Mutating an antibody Fv against a Limosilactobacillus antitoxin

The target antitoxin: MNKTFMSGYYQGVIEVAPASLSAAKVEELAVTMTIQHLRHAGVSITTIHDFLIDDLHADTRLVNRYINCDADQLETAQARILAGAFAG

The starting Fv, numbered sequentially along each chain: VH: EVQLVESGGGLVQPGGSLRLSCAASEFTVSSYIMSWVRQAPGKGLEWVSVIGRIGITGYADSVKGRFTISRDSSKNTLYLQMNSLRAEDTAVYYCARFSGQKGFQYWGQGTLVTVSS VL: DIQMTQPPSPLFASVGDRVTITCRASQSIDNYLAWYQQKPGKAPKLLIYKASILQSGVPSRFSGSGSETEFTLTISSLQPDDFATYYCQQNDSKPYTFGQGTKVEIK

Co-folded model of the target and the binder:
Amino acid sequence: MNKTFMSGYYQGVIEVAPASLSAAKVEELAVTMTIQHLRHAGVSITTIHDFLIDDLHADTRLVNRYINCDADQLETAQARILAGAFAG
Amino acid sequence: EVQLVESGGGLVQPGGSLRLSCAASEFTVSSYIMSWVRQAPGKGLEWVSVIGRIGITGYADSVKGRFTISRDSSKNTLYLQMNSLRAEDTAVYYCARFSGQKGFQYWGQGTLVTVSS
Amino acid sequence: DIQMTQPPSPLFASVGDRVTITCRASQSIDNYLAWYQQKPGKAPKLLIYKASILQSGVPSRFSGSGSETEFTLTISSLQPDDFATYYCQQNDSKPYTFGQGTKVEIK
């Protein structure tokens, strides 16, 4: 999996995120979805972690919060973020 | 050796604009996270802006909406466009290569921006 | 925002002294803490990253320790080249923030 592919997915999430989300919530959504997607594609946790932090400047705090979460936990976080977009 | 050379600083009136440049050698600007950090005379360091591998940007609240970080891969150069300048923007502006794990690894020599009537 | 606090006073020391500089974060930053040295008219220079890892080319008399909210930079035997201002900085989350600096001055 090359960095162009991984970057394209992350950027795609940002571009389709609801306009009502704050920049911080858009970043949180992109981090959680990218972790889930890349893990499903067989990319190692270490590679995903280093990529998000050292190529995309995603907040280390966010990446560390989610990097060890399972799919259900990641989807729950995504649902919570998106519910906030509609509640407002 | 890694080198970063800033230019474009000078004296400008409040409300004015200025574009800073940072020429990089020995590495490709677009392959790394790049950043601007400033230091007001006699004061500490303040992060200003960051740009990542695919052009995703971040800004300090104090400059958001007024400053724009960008780069030109063909010239291997990082830019900071500064608009609506204020007296509190007076500082030496450093270009730096950033890593989320290591912080600001390499710094240029800085370029002085003075915003004064 | 994460505030980084260094005790605000010149630290007076003599060549050969063991010098300890402290830094406190307003919330946990794990070990995403860097130390920089800056001399007048010069850019900062990275000394330590990830709280304790020495940057390439930095003399071994410099060391870092701590985690979470409390961090220490130590110079085991101060040399004339070490009189400078030292900054801590967190890169756990944006905005990336620096301490106000600790100036090490000759006694």
């Amino acid at each position: 999996m090359n960095k162009t592919f991984m970057s394209g997915y992350y950027q795609g999430v940002i571009e389709v995120a609801p306009a009502s989300l704050s920049a911080a919530k858009v970043e949180e959504l992109a981090v959680t979805m990218t972790i889930q997607h890349l893990r499903h594609a067989g990319v190692s946790i270490t590679t995903i972690h280093d990529f998000l932090i050292d190529d995309l400047h995603a907040d280390t705090r966010l990446v560390n919060r989610y990097i060890n979460c399972d799919a259900d936990q990641l989807e729950t976080a995504q649902a919570r973020i998106l519910a906030g977009a509609f509640a407002g | 050796e890694v080198q970063l050379v800033e230019s474009g600083g000078g004296l400008v009136q409040p409300g004015g604009s200025l574009r800073l440049s940072c020429a990089a050698s020995e590495f490709t600007v677009s392959s790394y996270i790049m950043s601007w950090v400033r230091q007001a005379p006699g004061k500490g360091l303040e992060w200003v802006s960051v740009i990542g591998r695919i052009g995703i940007t971040g800004y300090a609240d104090s400059v958001k909406g007024r400053f724009t970080i960008s780069r030109d891969s063909s010239k291997n150069t990082l830019y900071l466009q500064m608009n609506s300048l204020r007296a509190e923007d007076t500082a030496v502006y450093y270009c730096a290569r950033f890593s989320g794990q290591k912080g600001f690894q390499y710094w240029g020599q800085g370029t002085l921006v003075t915003v004064s009537s | 925002d994460i505030q980084m606090t260094q005790p605000p006073s010149p630290l007076f020391a003599s060549v050969g002294d063991r010098v300890t500089i402290t830094c406190r974060a307003s919330q946990s930053i794990d070990n995403y803490l860097a130390w920089y040295q800056q001399k007048p008219g010069k850019a900062p220079k990275l000394l330590i990253y990830k709280a304790s890892i020495l940057q390439s080319g930095v003399p071994s008399r410099f060391s870092g320790s701590g985690s979470e909210t409390e961090f220490t930079l130590t110079i085991s035997s101060l040399q004339p080249d070490d009189f400078a201002t030292y900054y801590c900085q967190q890169n756990d989350s944006k905005p990336y923030t620096f301490g106000q600096g600790t100036k090490v001055e000759i006694k």

All structures and binding changes here are computed predictions, not laboratory measurements.

1. What does heavy I54W do to the starting design, our first parent? It brings a large predicted loss. In CDR-H2, heavy I54 rests against the target's helical residues S7, Q11 and L56. With tryptophan the complex cannot be modelled reliably, so the new contacts are unknown. The broad ring may be hard to fit between these helices.

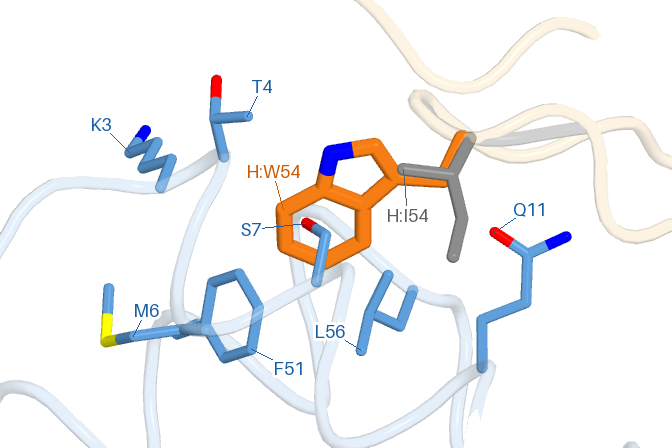
Heavy I54W overlaid on the parent's pose near target S7, Q11 and L56, with the old side chain gray, the new one orange and the target's residues blue. The close-ups each come from a single predicted structure, whose polar contacts are dashed; the description keeps to bonds found in a majority of the models.

2. How does heavy R53Y fare together with light Y32A? The predicted loss is large, and no dependable pose emerges. In the parent, heavy R53 forms a salt bridge and a backbone hydrogen bond with target D55, despite lying near the positive target K3. Light Y32, in CDR-L1, leans on target T60. One mutation removes a charge and the other a ring, and either could be responsible.

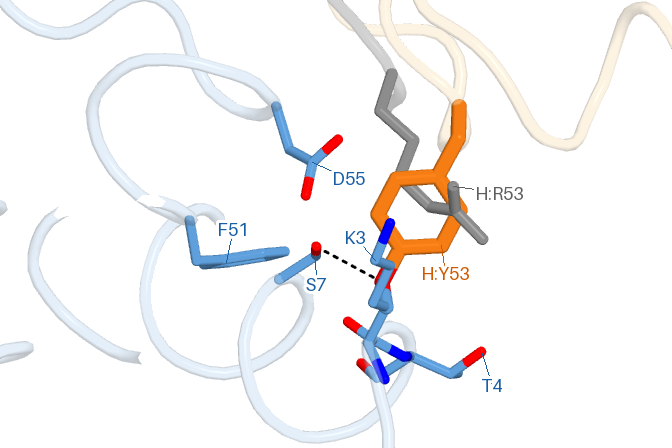
Heavy R53Y near target K3, S7 and D55.

3. What happens with light Y32H? The result is a predicted gain. Histidine keeps the contact with target T60 and adds a hydrogen bond to target N64, although heavy R53 loses its salt bridge to target D55. A smaller ring with polar nitrogens plausibly suits this polar stretch of helix. This design becomes the parent.

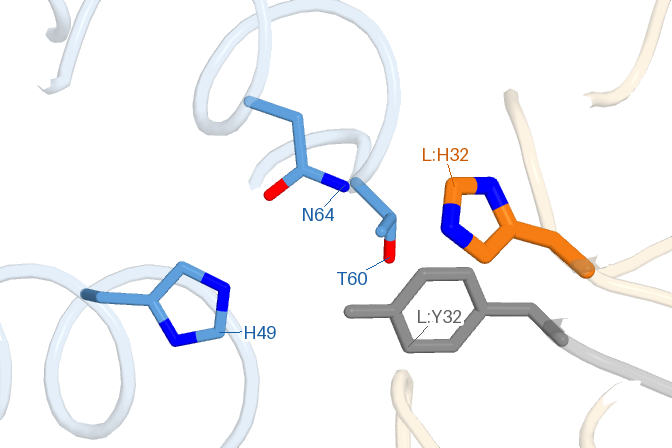
Light Y32H near target H49, T60 and N64.

4. What comes of heavy G52P with light D92E? Together they give a large predicted loss. Heavy G52 only grazes target D55 and H57, whereas proline presses on target L56. Nearby, heavy I54 loses target L56, and heavy I56 loses target Y10 and its backbone hydrogen bond to target H57. In CDR-L3, glutamate keeps the aspartate's salt bridge and backbone bond to target R61 but drops the backbone bond to target T60. A rigid proline may distort CDR-H2, though both loops give up contacts. The parent stands.

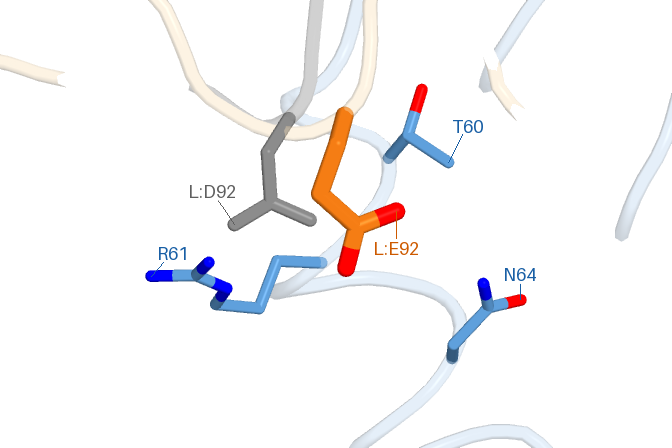
Light D92E near target T60, R61 and N64.

5. And if light D92E is paired with light K94Y? Again the predicted loss is large, this time without a trustworthy pose. The parent's light K94 forms salt bridges with target E27 and D59, and hydrogen bonds with target H57 and D59. Tyrosine cannot supply the positive charge those two acids attract. That is a likely cost, but it cannot be separated from lengthening light D92 beside target T60 and R61.

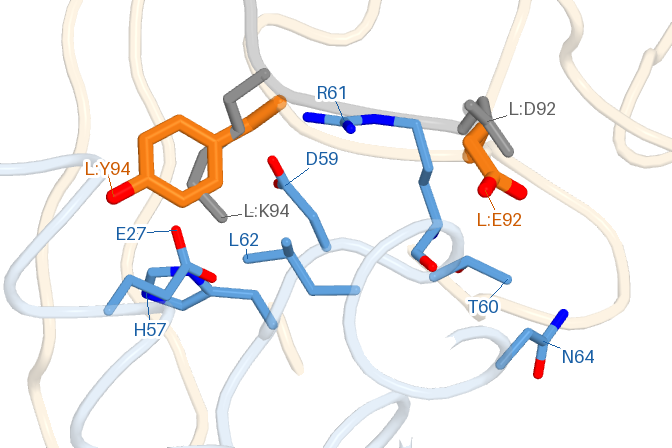
Light D92E and K94Y overlaid on the parent's pose near target E27, H57, D59, T60 and R61.

6. Where do heavy I56N and light S93A lead? They lead to a predicted gain. Heavy I56 touches target Y10 and I14 and makes a backbone hydrogen bond to target H57. Asparagine gives up the hydrophobic contacts, keeps that bond, settles against target H57, and adds hydrogen bonds to it and to the backbone of target L56. Light A93 touches target D59 just as serine does. Elsewhere, heavy R53 regains its salt bridge and heavy I54 reaches target Y10. The amide appears well matched to the start of the target's loop, though it is not tested alone. Both mutations are carried forward.

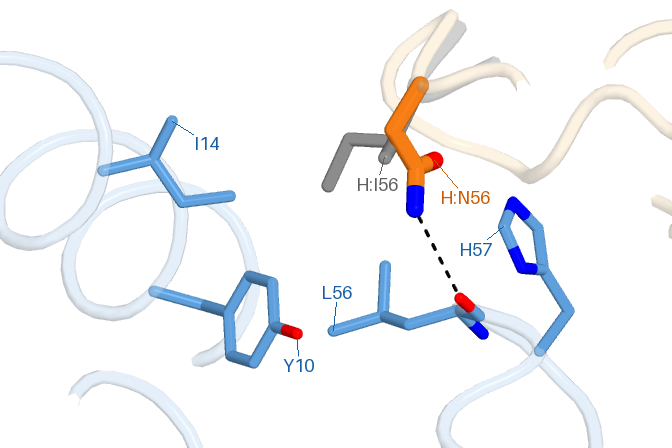
Heavy I56N near target Y10, I14, L56 and H57.

7. What is the effect of heavy G100Q plus light K94L? A large predicted loss follows, with the binder's placement uncertain. In the parent's CDR-H3, heavy G100 hydrogen bonds through its backbone to target D54 and T60, a close approach that may leave little room for glutamine. Leucine at light 94 can make neither of lysine's salt bridges. Either could explain the result, so neither is kept.

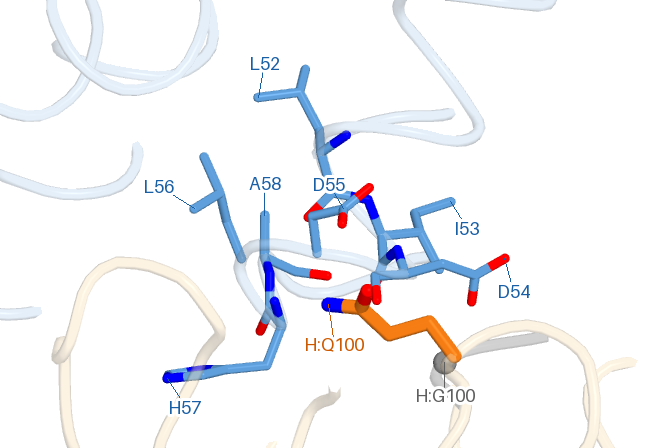
Heavy G100Q overlaid on the parent's pose near target I53, D54 and H57.

8. How do heavy I54A and light A93R compare with the parent? They yield a predicted gain. Of isoleucine's contacts with target S7, Y10, Q11 and L56, alanine retains only S7. Arginine keeps the contact with target D59 and extends to target R61, bringing like charges together. Heavy G100 and light N91 lose backbone bonds to target T60, and light D92 stops resting on target R61. These contacts do not readily explain the gain, and neither mutation can be credited alone. The pair defines the new parent.

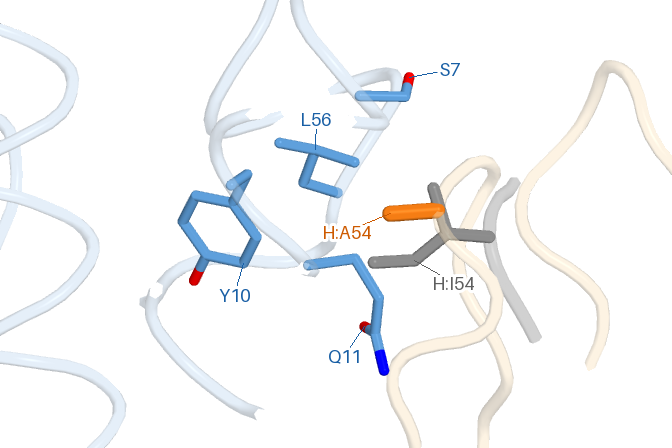
Heavy I54A near target S7, Y10, Q11 and L56.

9. What does light D92Y do on its own? It causes a large predicted loss and leaves no reliable model of the complex. The parent's aspartate binds target T60 and R61 backbone to backbone. Tyrosine has the same backbone atoms, so its bulk or its lack of charge may disturb how the loop sits beside the positive target R61. The aspartate stays.

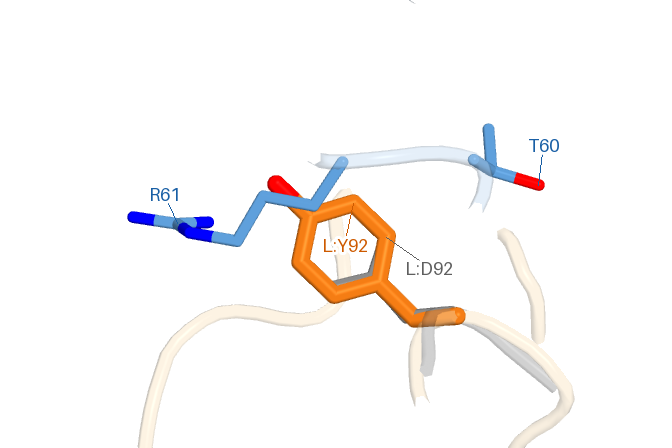
Light D92Y overlaid on the parent's pose near target T60 and R61.

10. What if heavy G52P accompanies light D92Y? This too is a large predicted loss with an unresolved pose. The mutations replace a flexible glycine skimming target D55 and H57 and the aspartate anchored on target T60 and R61. Since the tyrosine is costly alone, we learn only that proline does not rescue it.

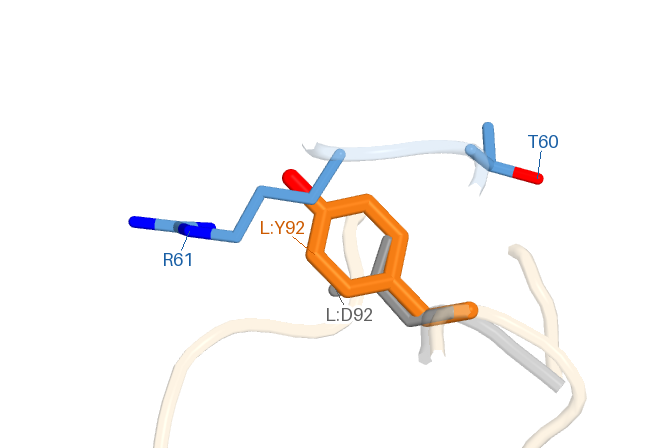
Light D92Y overlaid on the parent's pose beside target T60 and R61.

11. How does the binder respond to heavy A54V and heavy N56H? It shows a large predicted loss. Valine, like alanine, touches only target S7. Histidine contacts target I14 and H57 and keeps the backbone bond to H57, but lacks asparagine's other hydrogen bonds to target L56 and H57. Heavy Q101 also loses its backbone bond to target D54, while heavy G100 and light D92 recover contacts with target T60 and R61, respectively. The missing amide bonds are a plausible cause, although valine may contribute. The parent is unchanged.

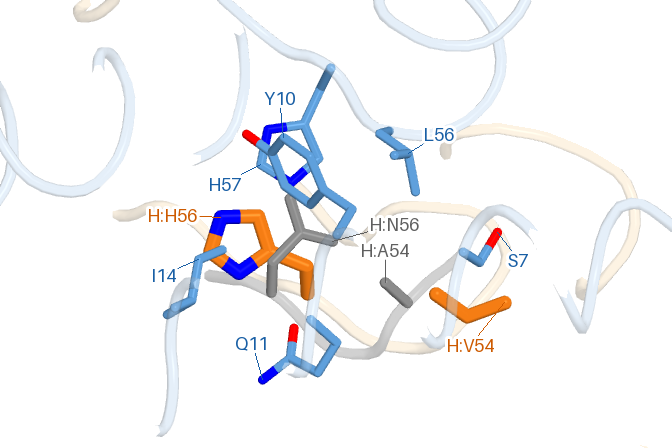
Heavy N56H and A54V near target S7, I14, L56 and H57.

12. What follows from light Y96E? The outcome is a large predicted loss. Tyrosine scarcely reaches target H57, whereas glutamate lies against it and forms a hydrogen bond. Heavy F98 and light K94 also close in on that histidine, and light N91 regains its bond to target T60. However, heavy N56 loses all its contacts with target H57. The new bond seems to come at the expense of a better arrangement, and an acid may be unwelcome near so acidic a surface. The tyrosine stays.

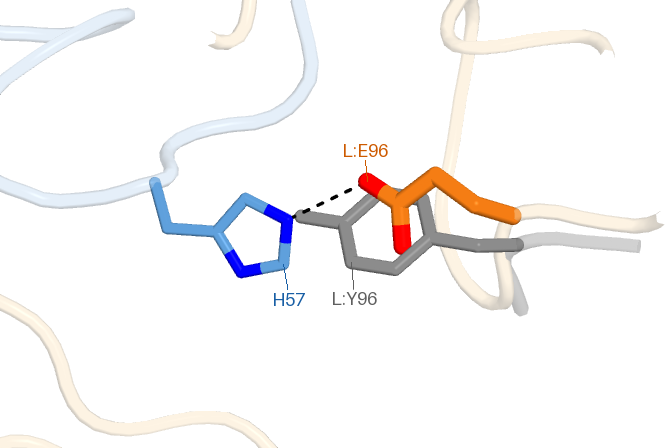
Light Y96E beside target H57.

13. What about heavy A54Y with light R93Q? The pair gives a predicted loss, though not a large one. Tyrosine extends beyond target S7 to target K3, F51 and D55. Glutamine keeps the contact with target D59 and replaces the like-charge encounter at target R61 with a hydrogen bond. Other contacts appear, including a renewed bond from light H32 to target N64, while heavy R53 stops touching target K3 and heavy Q101 loses its backbone bond to target D54. Much of this looks favorable, so the contacts offer no clear explanation. Neither mutation is carried forward.

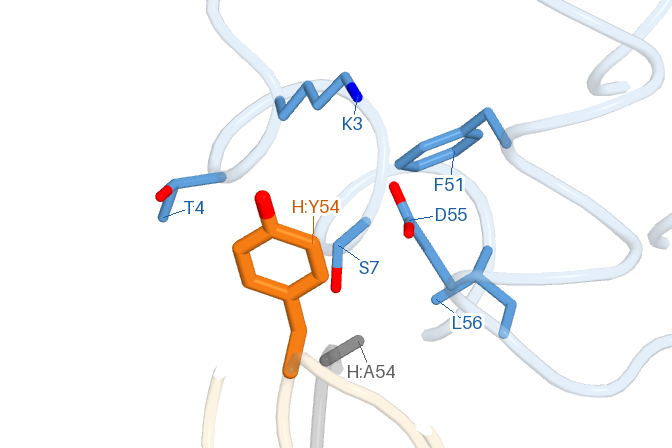
Heavy A54Y near target K3, S7, F51 and D55, with the parent laid onto the new pose.

14. How do heavy N56T and light K94Y work out? Their predicted loss is large, and the pose is too uncertain to read. Both replaced residues hydrogen bond to target H57 in the parent. Threonine is shorter than asparagine and may miss its partners, while tyrosine forfeits the salt bridges to target E27 and D59. Changing both may undo the hold on this loop, so the parent remains.

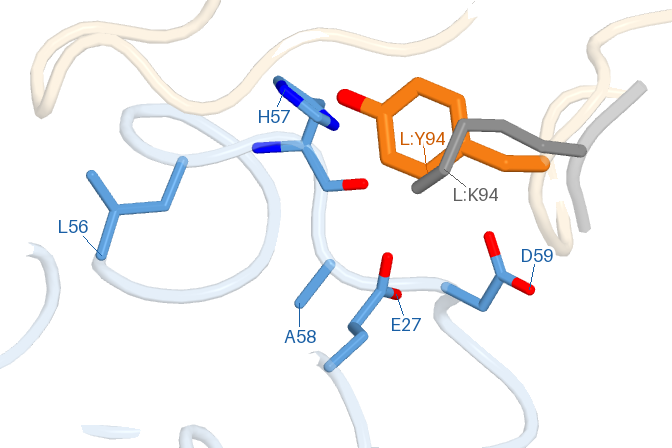
Light K94Y overlaid on the parent's pose near target E27, H57 and D59.

15. What do light H32L and light R93Y produce? They produce a large predicted loss. Leucine touches target T60 as histidine does, but its side chain cannot hydrogen bond. Tyrosine stays against target R61 and ends the like-charge pairing, yet loses target D59, which serine, alanine, arginine and glutamine all reach. That lost contact or the reduced polarity at light 32 may matter, but the pair does not tell us which.

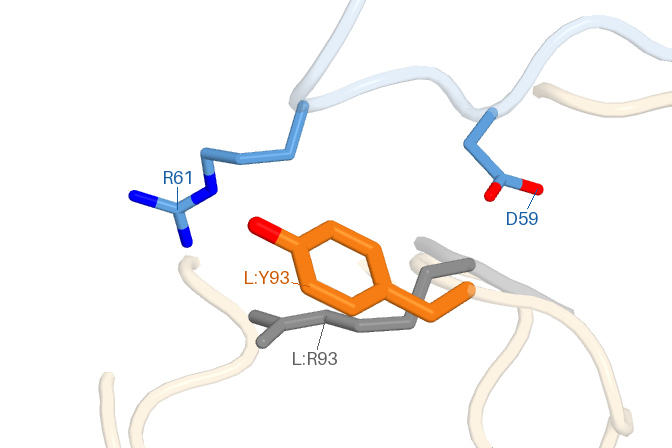
Light R93Y near target D59 and R61.

The best design overall comes from round 8. It carries heavy I54A and I56N with light Y32H and S93R, and shows a large predicted gain over the start, with a confidently modelled interface.

Its sequence: VH: EVQLVESGGGLVQPGGSLRLSCAASEFTVSSYIMSWVRQAPGKGLEWVSVIGRAGNTGYADSVKGRFTISRDSSKNTLYLQMNSLRAEDTAVYYCARFSGQKGFQYWGQGTLVTVSS VL: DIQMTQPPSPLFASVGDRVTITCRASQSIDNHLAWYQQKPGKAPKLLIYKASILQSGVPSRFSGSGSETEFTLTISSLQPDDFATYYCQQNDRKPYTFGQGTKVEIK

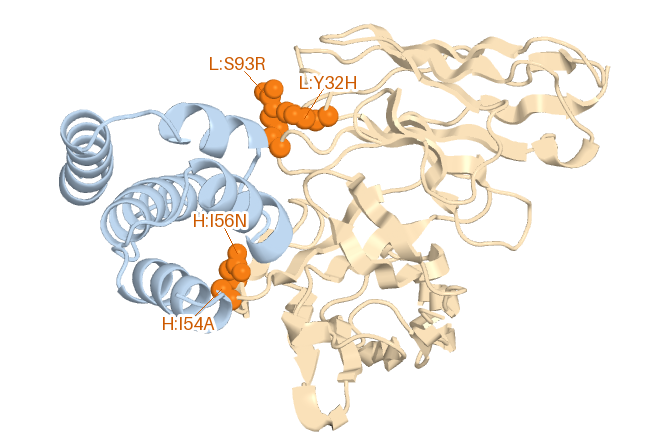
The final complex, with the target pale blue, the binder pale orange and the side chains that differ from the start as orange spheres.

What does this target want from a binder? The predictions favor a largely polar grip on the target's stretch from D54 to R61. Heavy S99, G100 and Q101 hydrogen bond to target D54, with Q101 also reaching target D50, and the positive heavy R53 pairs with target D55. Target H57 is held by hydrophobic heavy I33 and V50 and by hydrogen bonds from the amide of heavy N56 and from light K94. That lysine also bridges target E27 and D59, and every design replacing it shows a large predicted loss, though always alongside another mutation.

The predictions also favor aspartate at light 92, whose backbone meets target T60 and R61, and a side chain at light 93 that reaches target D59. Histidine suits light 32, although its bond to target N64 is absent from the final model. Alanine appears sufficient at heavy 54.

The clearest things to avoid, each tested alone, are tryptophan at heavy 54, tyrosine at light 92 and glutamate at light 96. Paired mutations also caution against replacing the glycines at heavy 52 and 100. Extra contacts alone do not ensure a predicted gain, particularly when they displace the hydrogen bonds around target D54 and H57.